# Binder design review: a death-on-curing family toxin from Gammaproteobacteria

The target is a death-on-curing family toxin, the toxin half of a type II toxin-antitoxin system from Gammaproteobacteria; the chain shown may be one domain of it. Everything below, structures and outcomes alike, is a computed prediction that is likely but has not been tested at the bench.

Target sequence: MIDLDDLTHLTALEIRAIHDSILMGNPGLKGSRPDLSVDSLIGRIHTNLAYQPAASIAEVAALYAEVIARGHVFNDGNKRTALVCMLTFLDLNGYTLKADQNAVADQMVDLAEGKLGRQLFSTWLAPKLLSH

The site combines two helical stretches, Leu13 to Ser21 and Val84 to Leu92, with loop residues between Met24 and Pro34 and a few others near the chain ends. It mixes greasy side chains such as Ile18 and Leu87 with acidic ones: Glu14, Asp20 and Asp91.

The binder is an 82-residue minibinder with three helices. The model cannot place the starting design on the target with confidence, so its contacts are unknown.

Starting binder: MTREEYAAAARALIAEIREIAENNDPDEEAAAMIKMLIDNLEEKAEEAEKESDSDEKAMEEYYEALRRVYMRFLKQILGLPN

Co-folded model of the target and the binder:
Amino acid sequence: MIDLDDLTHLTALEIRAIHDSILMGNPGLKGSRPDLSVDSLIGRIHTNLAYQPAASIAEVAALYAEVIARGHVFNDGNKRTALVCMLTFLDLNGYTLKADQNAVADQMVDLAEGKLGRQLFSTWLAPKLLSH
Amino acid sequence: MTREEYAAAARALIAEIREIAENNDPDEEAAAMIKMLIDNLEEKAEEAEKESDSDEKAMEEYYEALRRVYMRFLKQILGLPN
């Protein structure tokens, strides 16, 4: 049984490193680092968990995806960064997402646009998580 | 970690990634993704060589995060356990 209070979380520097790796692999806006602090993303995740405690690791993973995808910290690549951060978070805590890549991409678009809420997204995620 | 030490560490990581890839016989798609990781690291090393001085502790912390992320990507691409 996973202790939701003892999860390994990403640091701001890890989120930045993930974003940097994604941007180099795809066409995107060339530019300097965004003015907004990546620290604010981690802070928002922790604040949300404090006010709305998660019932499962899938709910925490969905929170990572939502906060980063909608956070507007990066000039480009927010959805892709959100997805990879969510997957990295899951992996650090002993889980792998087993799902069709196109289905995952569609879910991320809907989540980022507000058409899909994170609770429904977490419900979609949960049966697809494989423990290590 | 100075910017020169960071650039050297990034290039040492490239060498490590190449060695792991060679030992695991990646298919054409995996090899292309690994090349993208390597190209990205080379660009970061070049950027560090051109940048002005920065906080050495912050640079070391960023390098450690970068290494952790890139090694995880490599293992995922190759299907290796974490």

## Step 1: arginine 68 to aspartate

This mutation reverses a charge on the binder's helix 3. Asp68 makes a poorer predicted binder than Arg68, so the starting design remains the running best. Neither version has a trustworthy placement, so contacts cannot explain the drop.

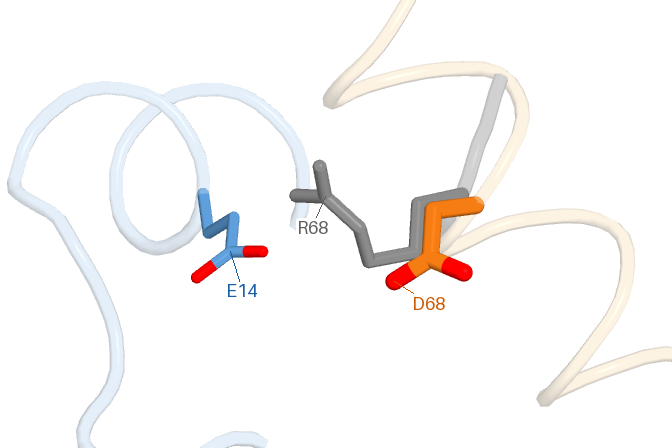
Close-up of arginine 68 to aspartate near the target's Glu14, with the old side chain gray, the new one orange and the target blue. These views use one predicted model apiece and draw its polar contacts as dashes; a bond that most other predictions lack is treated as absent in the text.

## Step 2: phenylalanine 73 to glutamine, glutamine 76 to arginine

Both mutations sit towards the end of helix 3. Together they are predicted to be strongly advantageous, and the pair becomes the running best. The complex now has a confident placement: Gln73 hydrogen-bonds to the target's Ser21 and packs against its Val84, while Arg76 lies against its Leu87. A polar side chain plausibly suits Ser21 better than phenylalanine does, but the gain belongs to the pair.

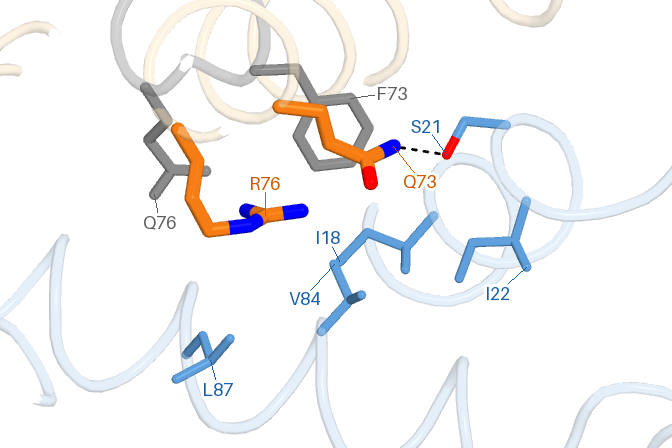
Close-up of phenylalanine 73 to glutamine and glutamine 76 to arginine, with the target's Ile18, Ser21, Ile22, Val84 and Leu87.

## Step 3: alanine 65 to lysine, asparagine 82 to lysine

One mutation is on helix 3, the other at the chain's last residue. Predicted affinity falls sharply, and the running best stands. In it, Ala65 nestles against the target's Leu13 and Glu14, and Asn82 hydrogen-bonds to the target's Asp91 and His132. With both lysines, the confident placement is gone. Lysine's bulk at position 65 may be part of the problem, though the two changes are not separated.

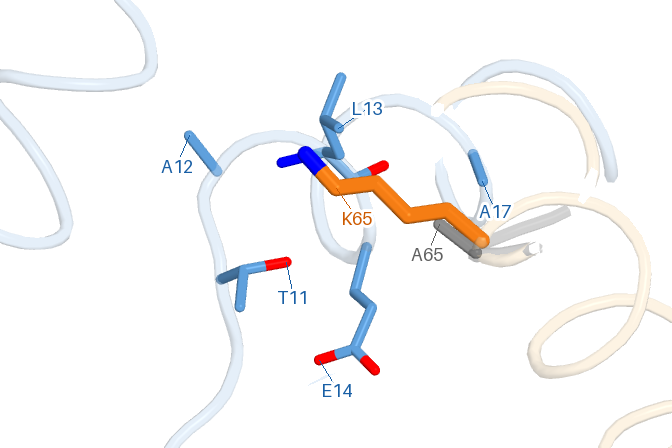
Close-up of alanine 65 to lysine, the variant laid onto the earlier design's pose, with the target's Thr11, Ala12, Leu13, Glu14 and Ala17.

## Step 4: lysine 44 to phenylalanine

This single mutation on helix 2 is predicted to be severely damaging, and it is dropped. Lys44 forms a salt bridge with the target's Asp20 and both hydrogen-bonds to and packs against its Asn26. Phe44 leaves the model without a confident placement. The likely reason is charge: phenylalanine cannot pair with an aspartate.

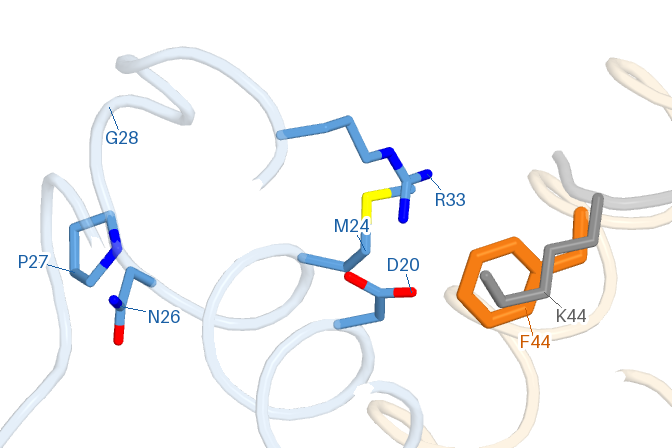
Close-up of lysine 44 to phenylalanine, with the target's Asp20, Met24, Asn26, Pro27, Gly28 and Arg33.

## Step 5: methionine 36 to asparagine, valine 69 to isoleucine

The first mutation is on helix 2, the second on helix 3. The double mutant is a better predicted binder and becomes the running best. Met36 had only grazed the target's Ile22; Asn36 hydrogen-bonds to the backbone of Ser21 and packs against Met24. Ile69 keeps valine's neighbours, Glu14, Ala17 and Ile18. Elsewhere, the binder's Tyr62 gains packing on Arg16, while Gln73 loses its packing on Val84. The new hydrogen bond at position 36 is a plausible contributor, but the mutations were not tested apart.

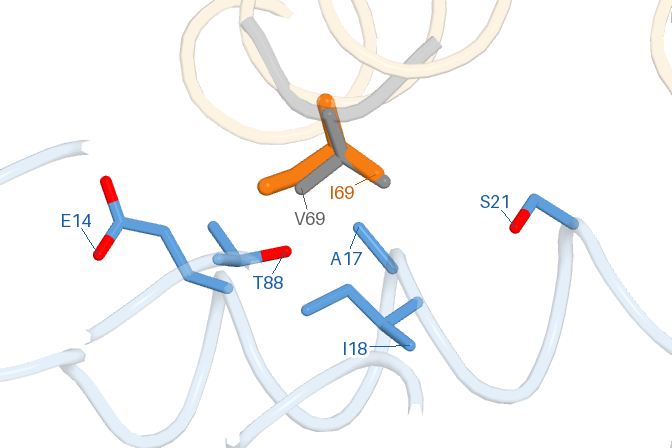
Close-up of valine 69 to isoleucine, with the target's Glu14, Ala17, Ile18, Ser21 and Thr88.

## Step 6: leucine 66 to tyrosine

Predicted affinity rises with this helix 3 mutation, which is carried forward. Leu66 made only slight contact with the target's Ala17. Tyr66 packs on Ala17 and Asp20 and hydrogen-bonds to Asp20, probably because tyrosine pairs an aromatic ring with a polar hydroxyl.

The binder also shifts its pose. Tyr62 gives up its contacts with Arg16, Ala17 and Asp20, while Arg68 now packs on Leu92 and Tyr70 on Ala17.

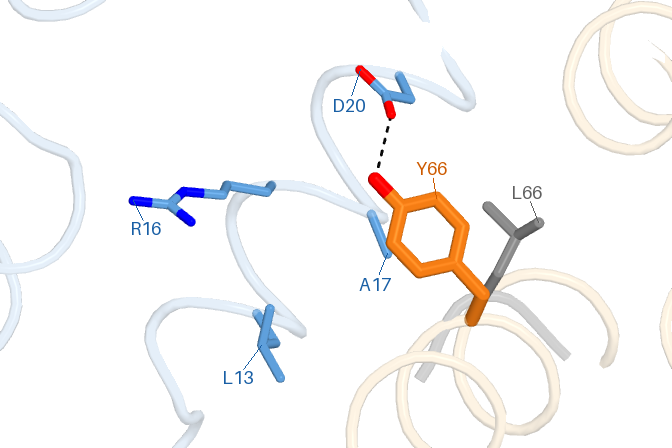
Close-up of leucine 66 to tyrosine, with the target's Leu13, Arg16, Ala17 and Asp20.

## Step 7: alanine 65 to glutamate, tyrosine 66 to tryptophan

These neighbouring helix 3 mutations give a far poorer predicted binder, and the running best is unchanged. Ala65 was packed on the target's Leu13 and Glu14, and Tyr66 was bonded to Asp20; with the replacements, no confident placement survives. Both new side chains are larger, so crowding is a reasonable suspicion, but either could be responsible.

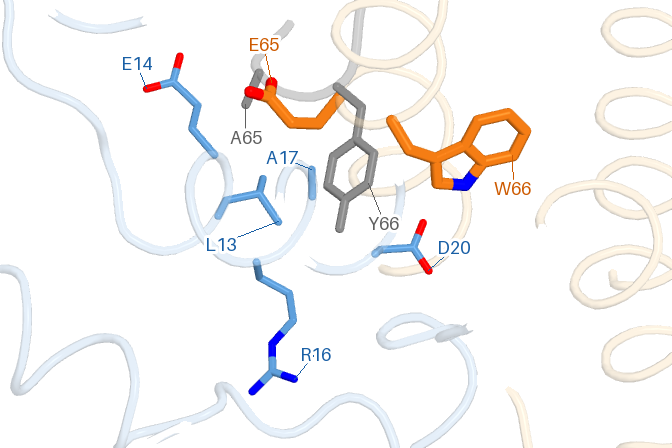
Close-up of tyrosine 66 to tryptophan and alanine 65 to glutamate, with the target's Leu13, Glu14, Arg16, Ala17 and Asp20.

## Step 8: asparagine 40 to isoleucine

On helix 2, this mutation is predicted to be advantageous, and Ile40 joins the running best. Asn40 had a hydrogen bond to the backbone of the target's Asp20. Ile40 gives that up and packs on Asp20 and Ser21 instead; its larger nonpolar surface may more than repay the lost bond.

Around it, Tyr70 gains a hydrogen bond to the backbone of Ala17. Asn36 loses one to the backbone of Leu23, and the binder's Leu37 no longer packs on Ser21.

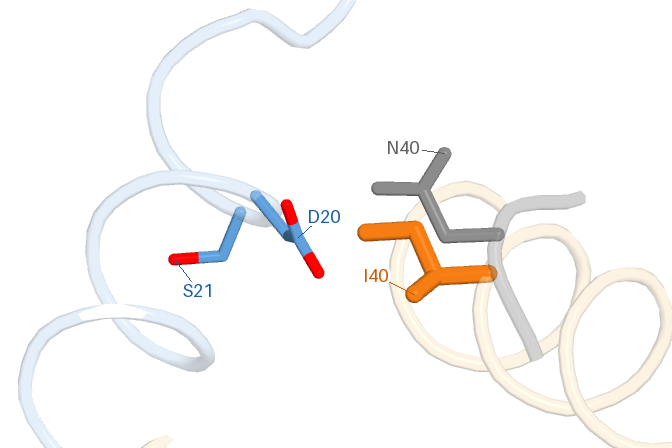
Close-up of asparagine 40 to isoleucine, with the target's Asp20 and Ser21.

## Step 9: isoleucine 69 to valine

This mutation restores the starting residue on helix 3. The result is inferior by the score, so Ile69 stays. Both side chains pack on the target's Glu14, Ala17 and Ile18, so the contacts do not account for the loss.

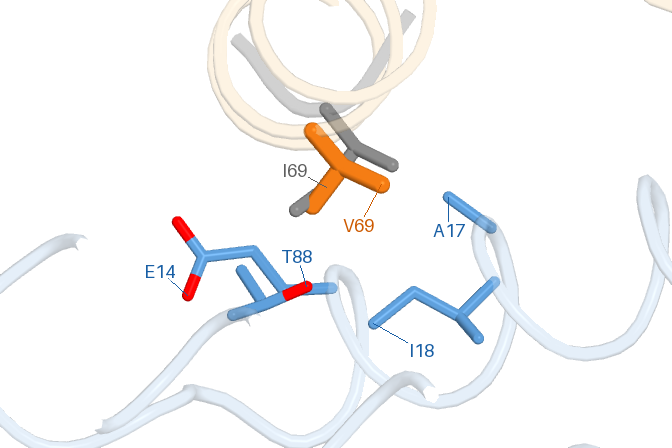
Close-up of isoleucine 69 to valine, with the target's Glu14, Ala17, Ile18 and Thr88.

## Step 10: arginine 72 to lysine

Swapping one basic residue for another on helix 3 is predicted to be tolerated, with about the same result; the running best keeps its arginine. Either side chain forms a salt bridge with the target's Asp91 and packs on Leu92. Retaining the positive charge probably explains why so little changes.

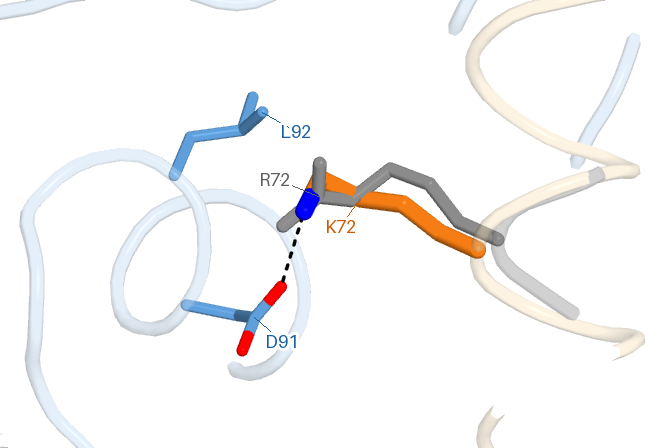
Close-up of arginine 72 to lysine, with the target's Asp91 and Leu92.

## Step 11: alanine 65 to leucine, tyrosine 66 to phenylalanine

The pair on helix 3 is predicted to be highly damaging and goes no further. Ala65's packing on the target's Leu13 and Glu14 and Tyr66's hydrogen bond to Asp20 both vanish along with the confident placement. Phenylalanine has no hydroxyl with which to replace that bond, which may matter here, but leucine at 65 changed at the same time.

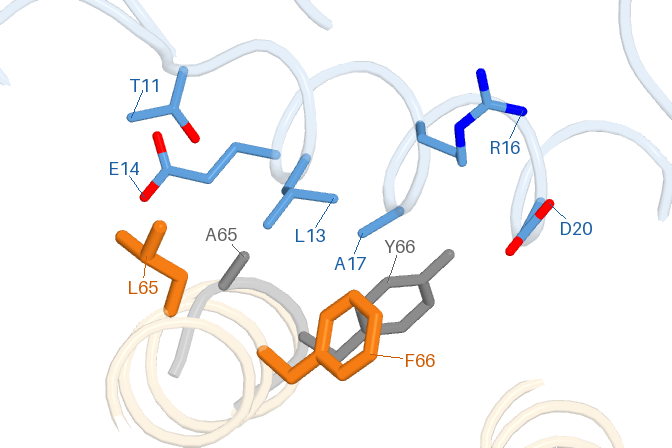
Close-up of tyrosine 66 to phenylalanine and alanine 65 to leucine, the variant laid onto the earlier design's pose, with the target's Thr11, Leu13, Glu14, Arg16, Ala17 and Asp20.

## Step 12: methionine 33 to alanine

Trimming this helix 2 side chain leaves predicted affinity essentially level, and the running best keeps Met33. Neither residue holds a lasting contact with the target, which fits the flat result.

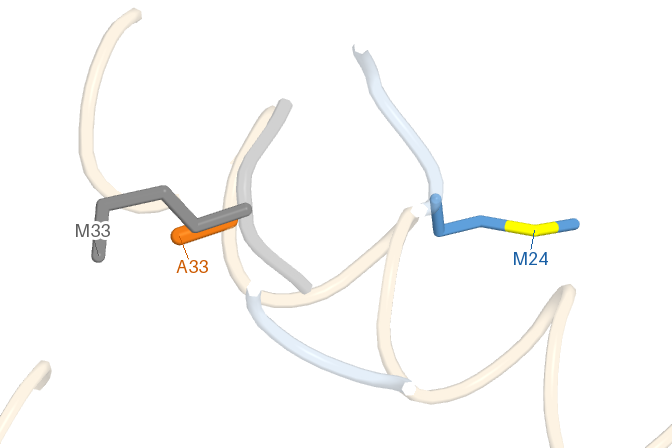
Close-up of methionine 33 to alanine, with the target's Met24.

## Step 13: arginine 76 to methionine

Here, too, the prediction is neutral, and the helix 3 arginine is retained. In the present pose Arg76 only grazes the target's Asp91, and Met76 finds no steady partner. With so little contact to lose, a small effect is unsurprising.

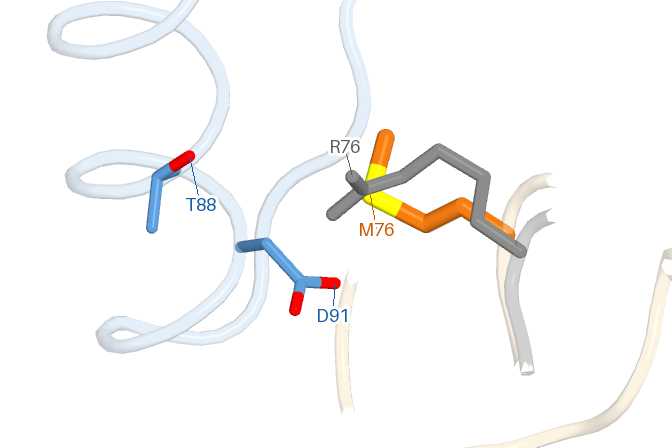
Close-up of arginine 76 to methionine, with the target's Thr88 and Asp91.

## Step 14: asparagine 36 to glutamate, arginine 72 to valine

With one mutation on helix 2 and one on helix 3, the variant is predicted to bind much more weakly and is set aside. Glu36 still packs on the target's Met24 but loses the hydrogen bond to the backbone of Ser21. Val72 lacks the salt bridge with Asp91 and the packing on Leu92, touching Thr88 and Asp91 only lightly. Losing polar and charged partners together plausibly hurts, but the share of each is unknown.

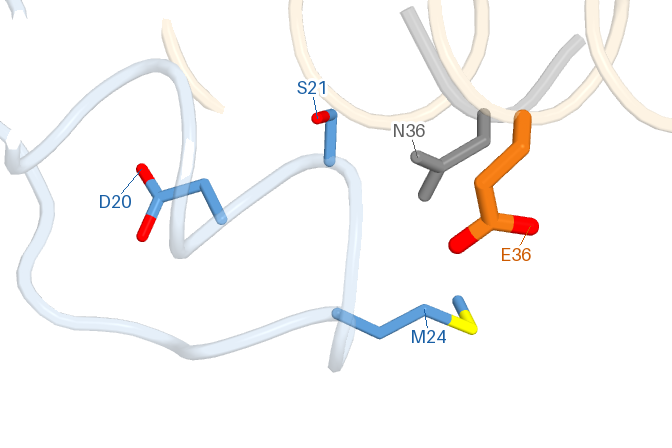
Close-up of asparagine 36 to glutamate, with the target's Asp20, Ser21 and Met24.

## Step 15: methionine 33 to leucine, tyrosine 66 to phenylalanine

This combination of helix 2 and helix 3 mutations is far inferior by the score, leaving the running best in place. Position 33 has no steady target contact before or after. Phe66 keeps only a faint touch on the target's Ala17 and loses the hydrogen bond to Asp20, while Tyr70 stops packing on Ser21. The missing hydroxyl at 66 is the likelier cause, though not an isolated one.

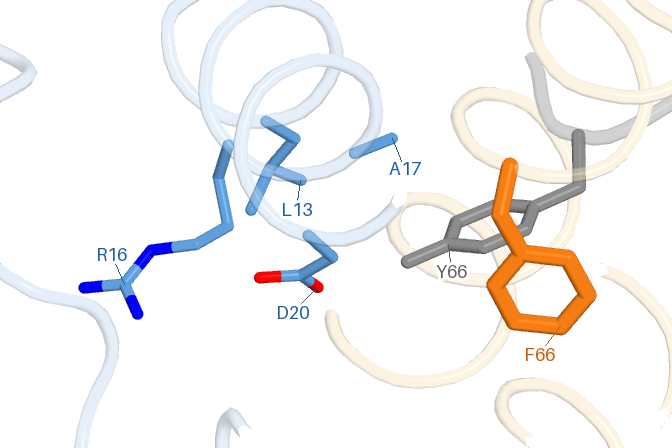
Close-up of tyrosine 66 to phenylalanine, with the target's Leu13, Arg16, Ala17 and Asp20.

## Step 16: asparagine 36 to leucine, glutamine 73 to leucine

Replacing these two polar residues, on helices 2 and 3, makes a much poorer predicted binder, and neither leucine is kept. Leu36 still packs on the target's Met24, but the hydrogen bond to the backbone of Ser21 is gone. Gln73's own bond to Ser21 is lost too, leaving Leu73 with marginal contact to Ser21 and Val84. Ile40 also stops packing on Ser21. Leucine cannot form side-chain hydrogen bonds, a likely handicap at one or both positions.

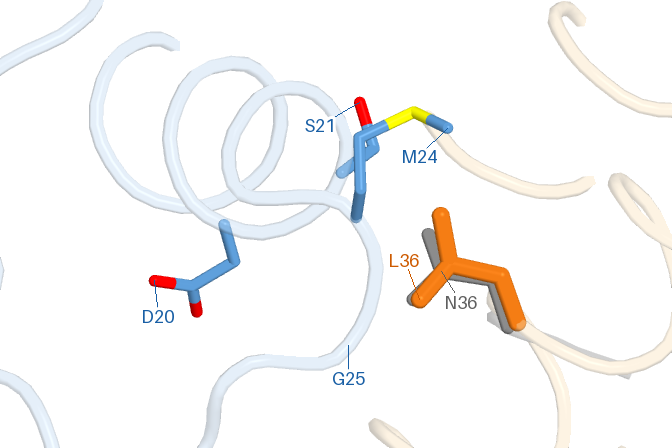
Close-up of asparagine 36 to leucine, with the target's Asp20, Ser21, Met24 and Gly25.

## Step 17: isoleucine 69 to valine, arginine 72 to valine

The two helix 3 mutations together yield a superior predicted binder, which becomes the running best. Val69 packs on the target's Glu14, Ile18 and Thr88, no longer on Ala17. Val72 gives up arginine's salt bridge with Asp91 and packs on Thr88 and Asp91. Gln73 regains Val84, Arg76 regains Leu87, and Asn82 packs on Asp91.

Valine 69 alone was worse in step 9, so the benefit seems to depend on the combination. Two compact side chains may suit each other here, but valine 72 was never tried alone.

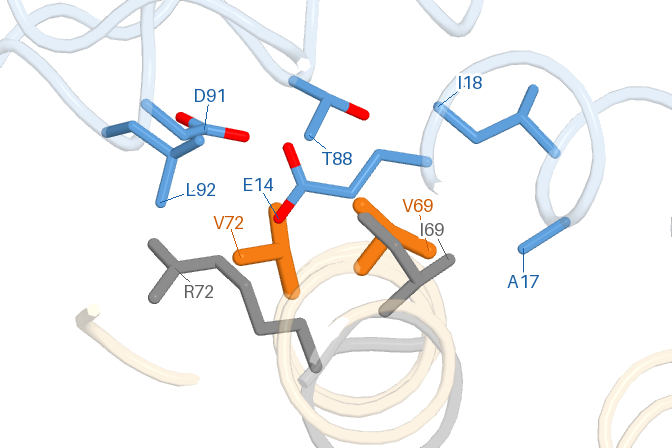
Close-up of isoleucine 69 to valine and arginine 72 to valine, with the target's Glu14, Ala17, Ile18, Thr88, Asp91 and Leu92.

## Step 18: alanine 65 to tyrosine, valine 69 to phenylalanine

Two aromatic residues on helix 3 are predicted to be severely damaging, and the running best holds. Ala65's packing on the target's Leu13 and Glu14 and Val69's on Glu14, Ile18 and Thr88 disappear with the confident placement. Excess bulk is the probable reason, at one position or both.

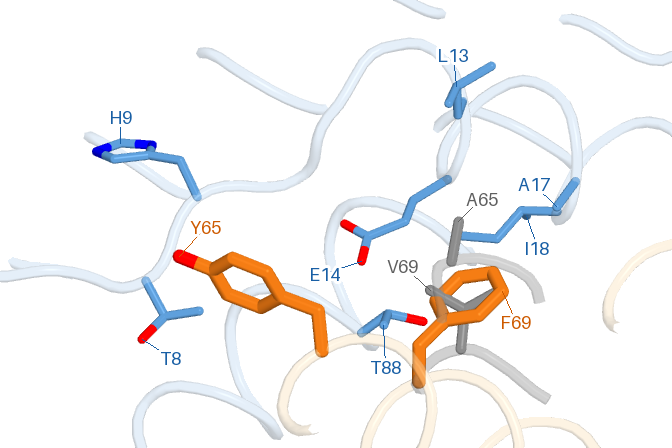
Close-up of valine 69 to phenylalanine and alanine 65 to tyrosine, with the target's Thr8, His9, Leu13, Glu14, Ala17, Ile18 and Thr88.

## The overall best design

The design from step 17 finishes as the best, with a far higher predicted rank than the starting one and a confident modelled interface.

Final binder: MTREEYAAAARALIAEIREIAENNDPDEEAAAMIKNLIDILEEKAEEAEKESDSDEKAMEEYYEAYRRVYMVQLKRILGLPN

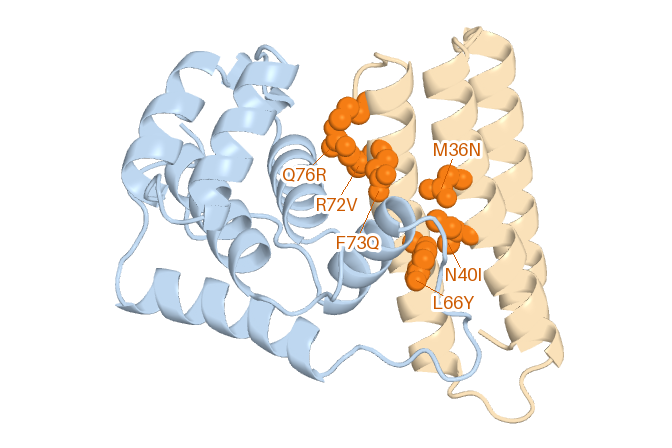
The whole final complex, with the target pale blue, the binder pale orange and the side chains that differ from the start shown as orange spheres.

## What this target wants from a binder

The predictions favor a binder whose helices 2 and 3 carry most of the interface. On helix 2, position 44 wants a positive charge for the target's Asp20; this is the clearest single-mutation lesson. Position 40 favors a nonpolar isoleucine over asparagine. Position 36 appears to want asparagine, which reaches the backbone of Ser21, although glutamate and leucine failed only alongside other mutations.

On helix 3, position 66 favors tyrosine, which offers both a ring and a hydroxyl near Ala17 and Asp20. Position 65 seems to need something as small as alanine: lysine, glutamate, leucine and tyrosine all did far worse, always in pairs. Position 73 looks best as glutamine, facing Ser21 and Val84. Position 69 suits a compact branched residue, but the choice between valine and isoleucine depends on its surroundings. Position 72 accepts arginine or lysine, and valine works when paired with valine 69. At position 68, keeping arginine looks prudent, since the final model pairs it with Glu14.

Positions 33 and 76 tolerated the single changes tried, so they offer some freedom. What to avoid is bulk at 65, loss of charge at 44 and, more tentatively, loss of hydrogen-bonding groups at 36, 66 and 73.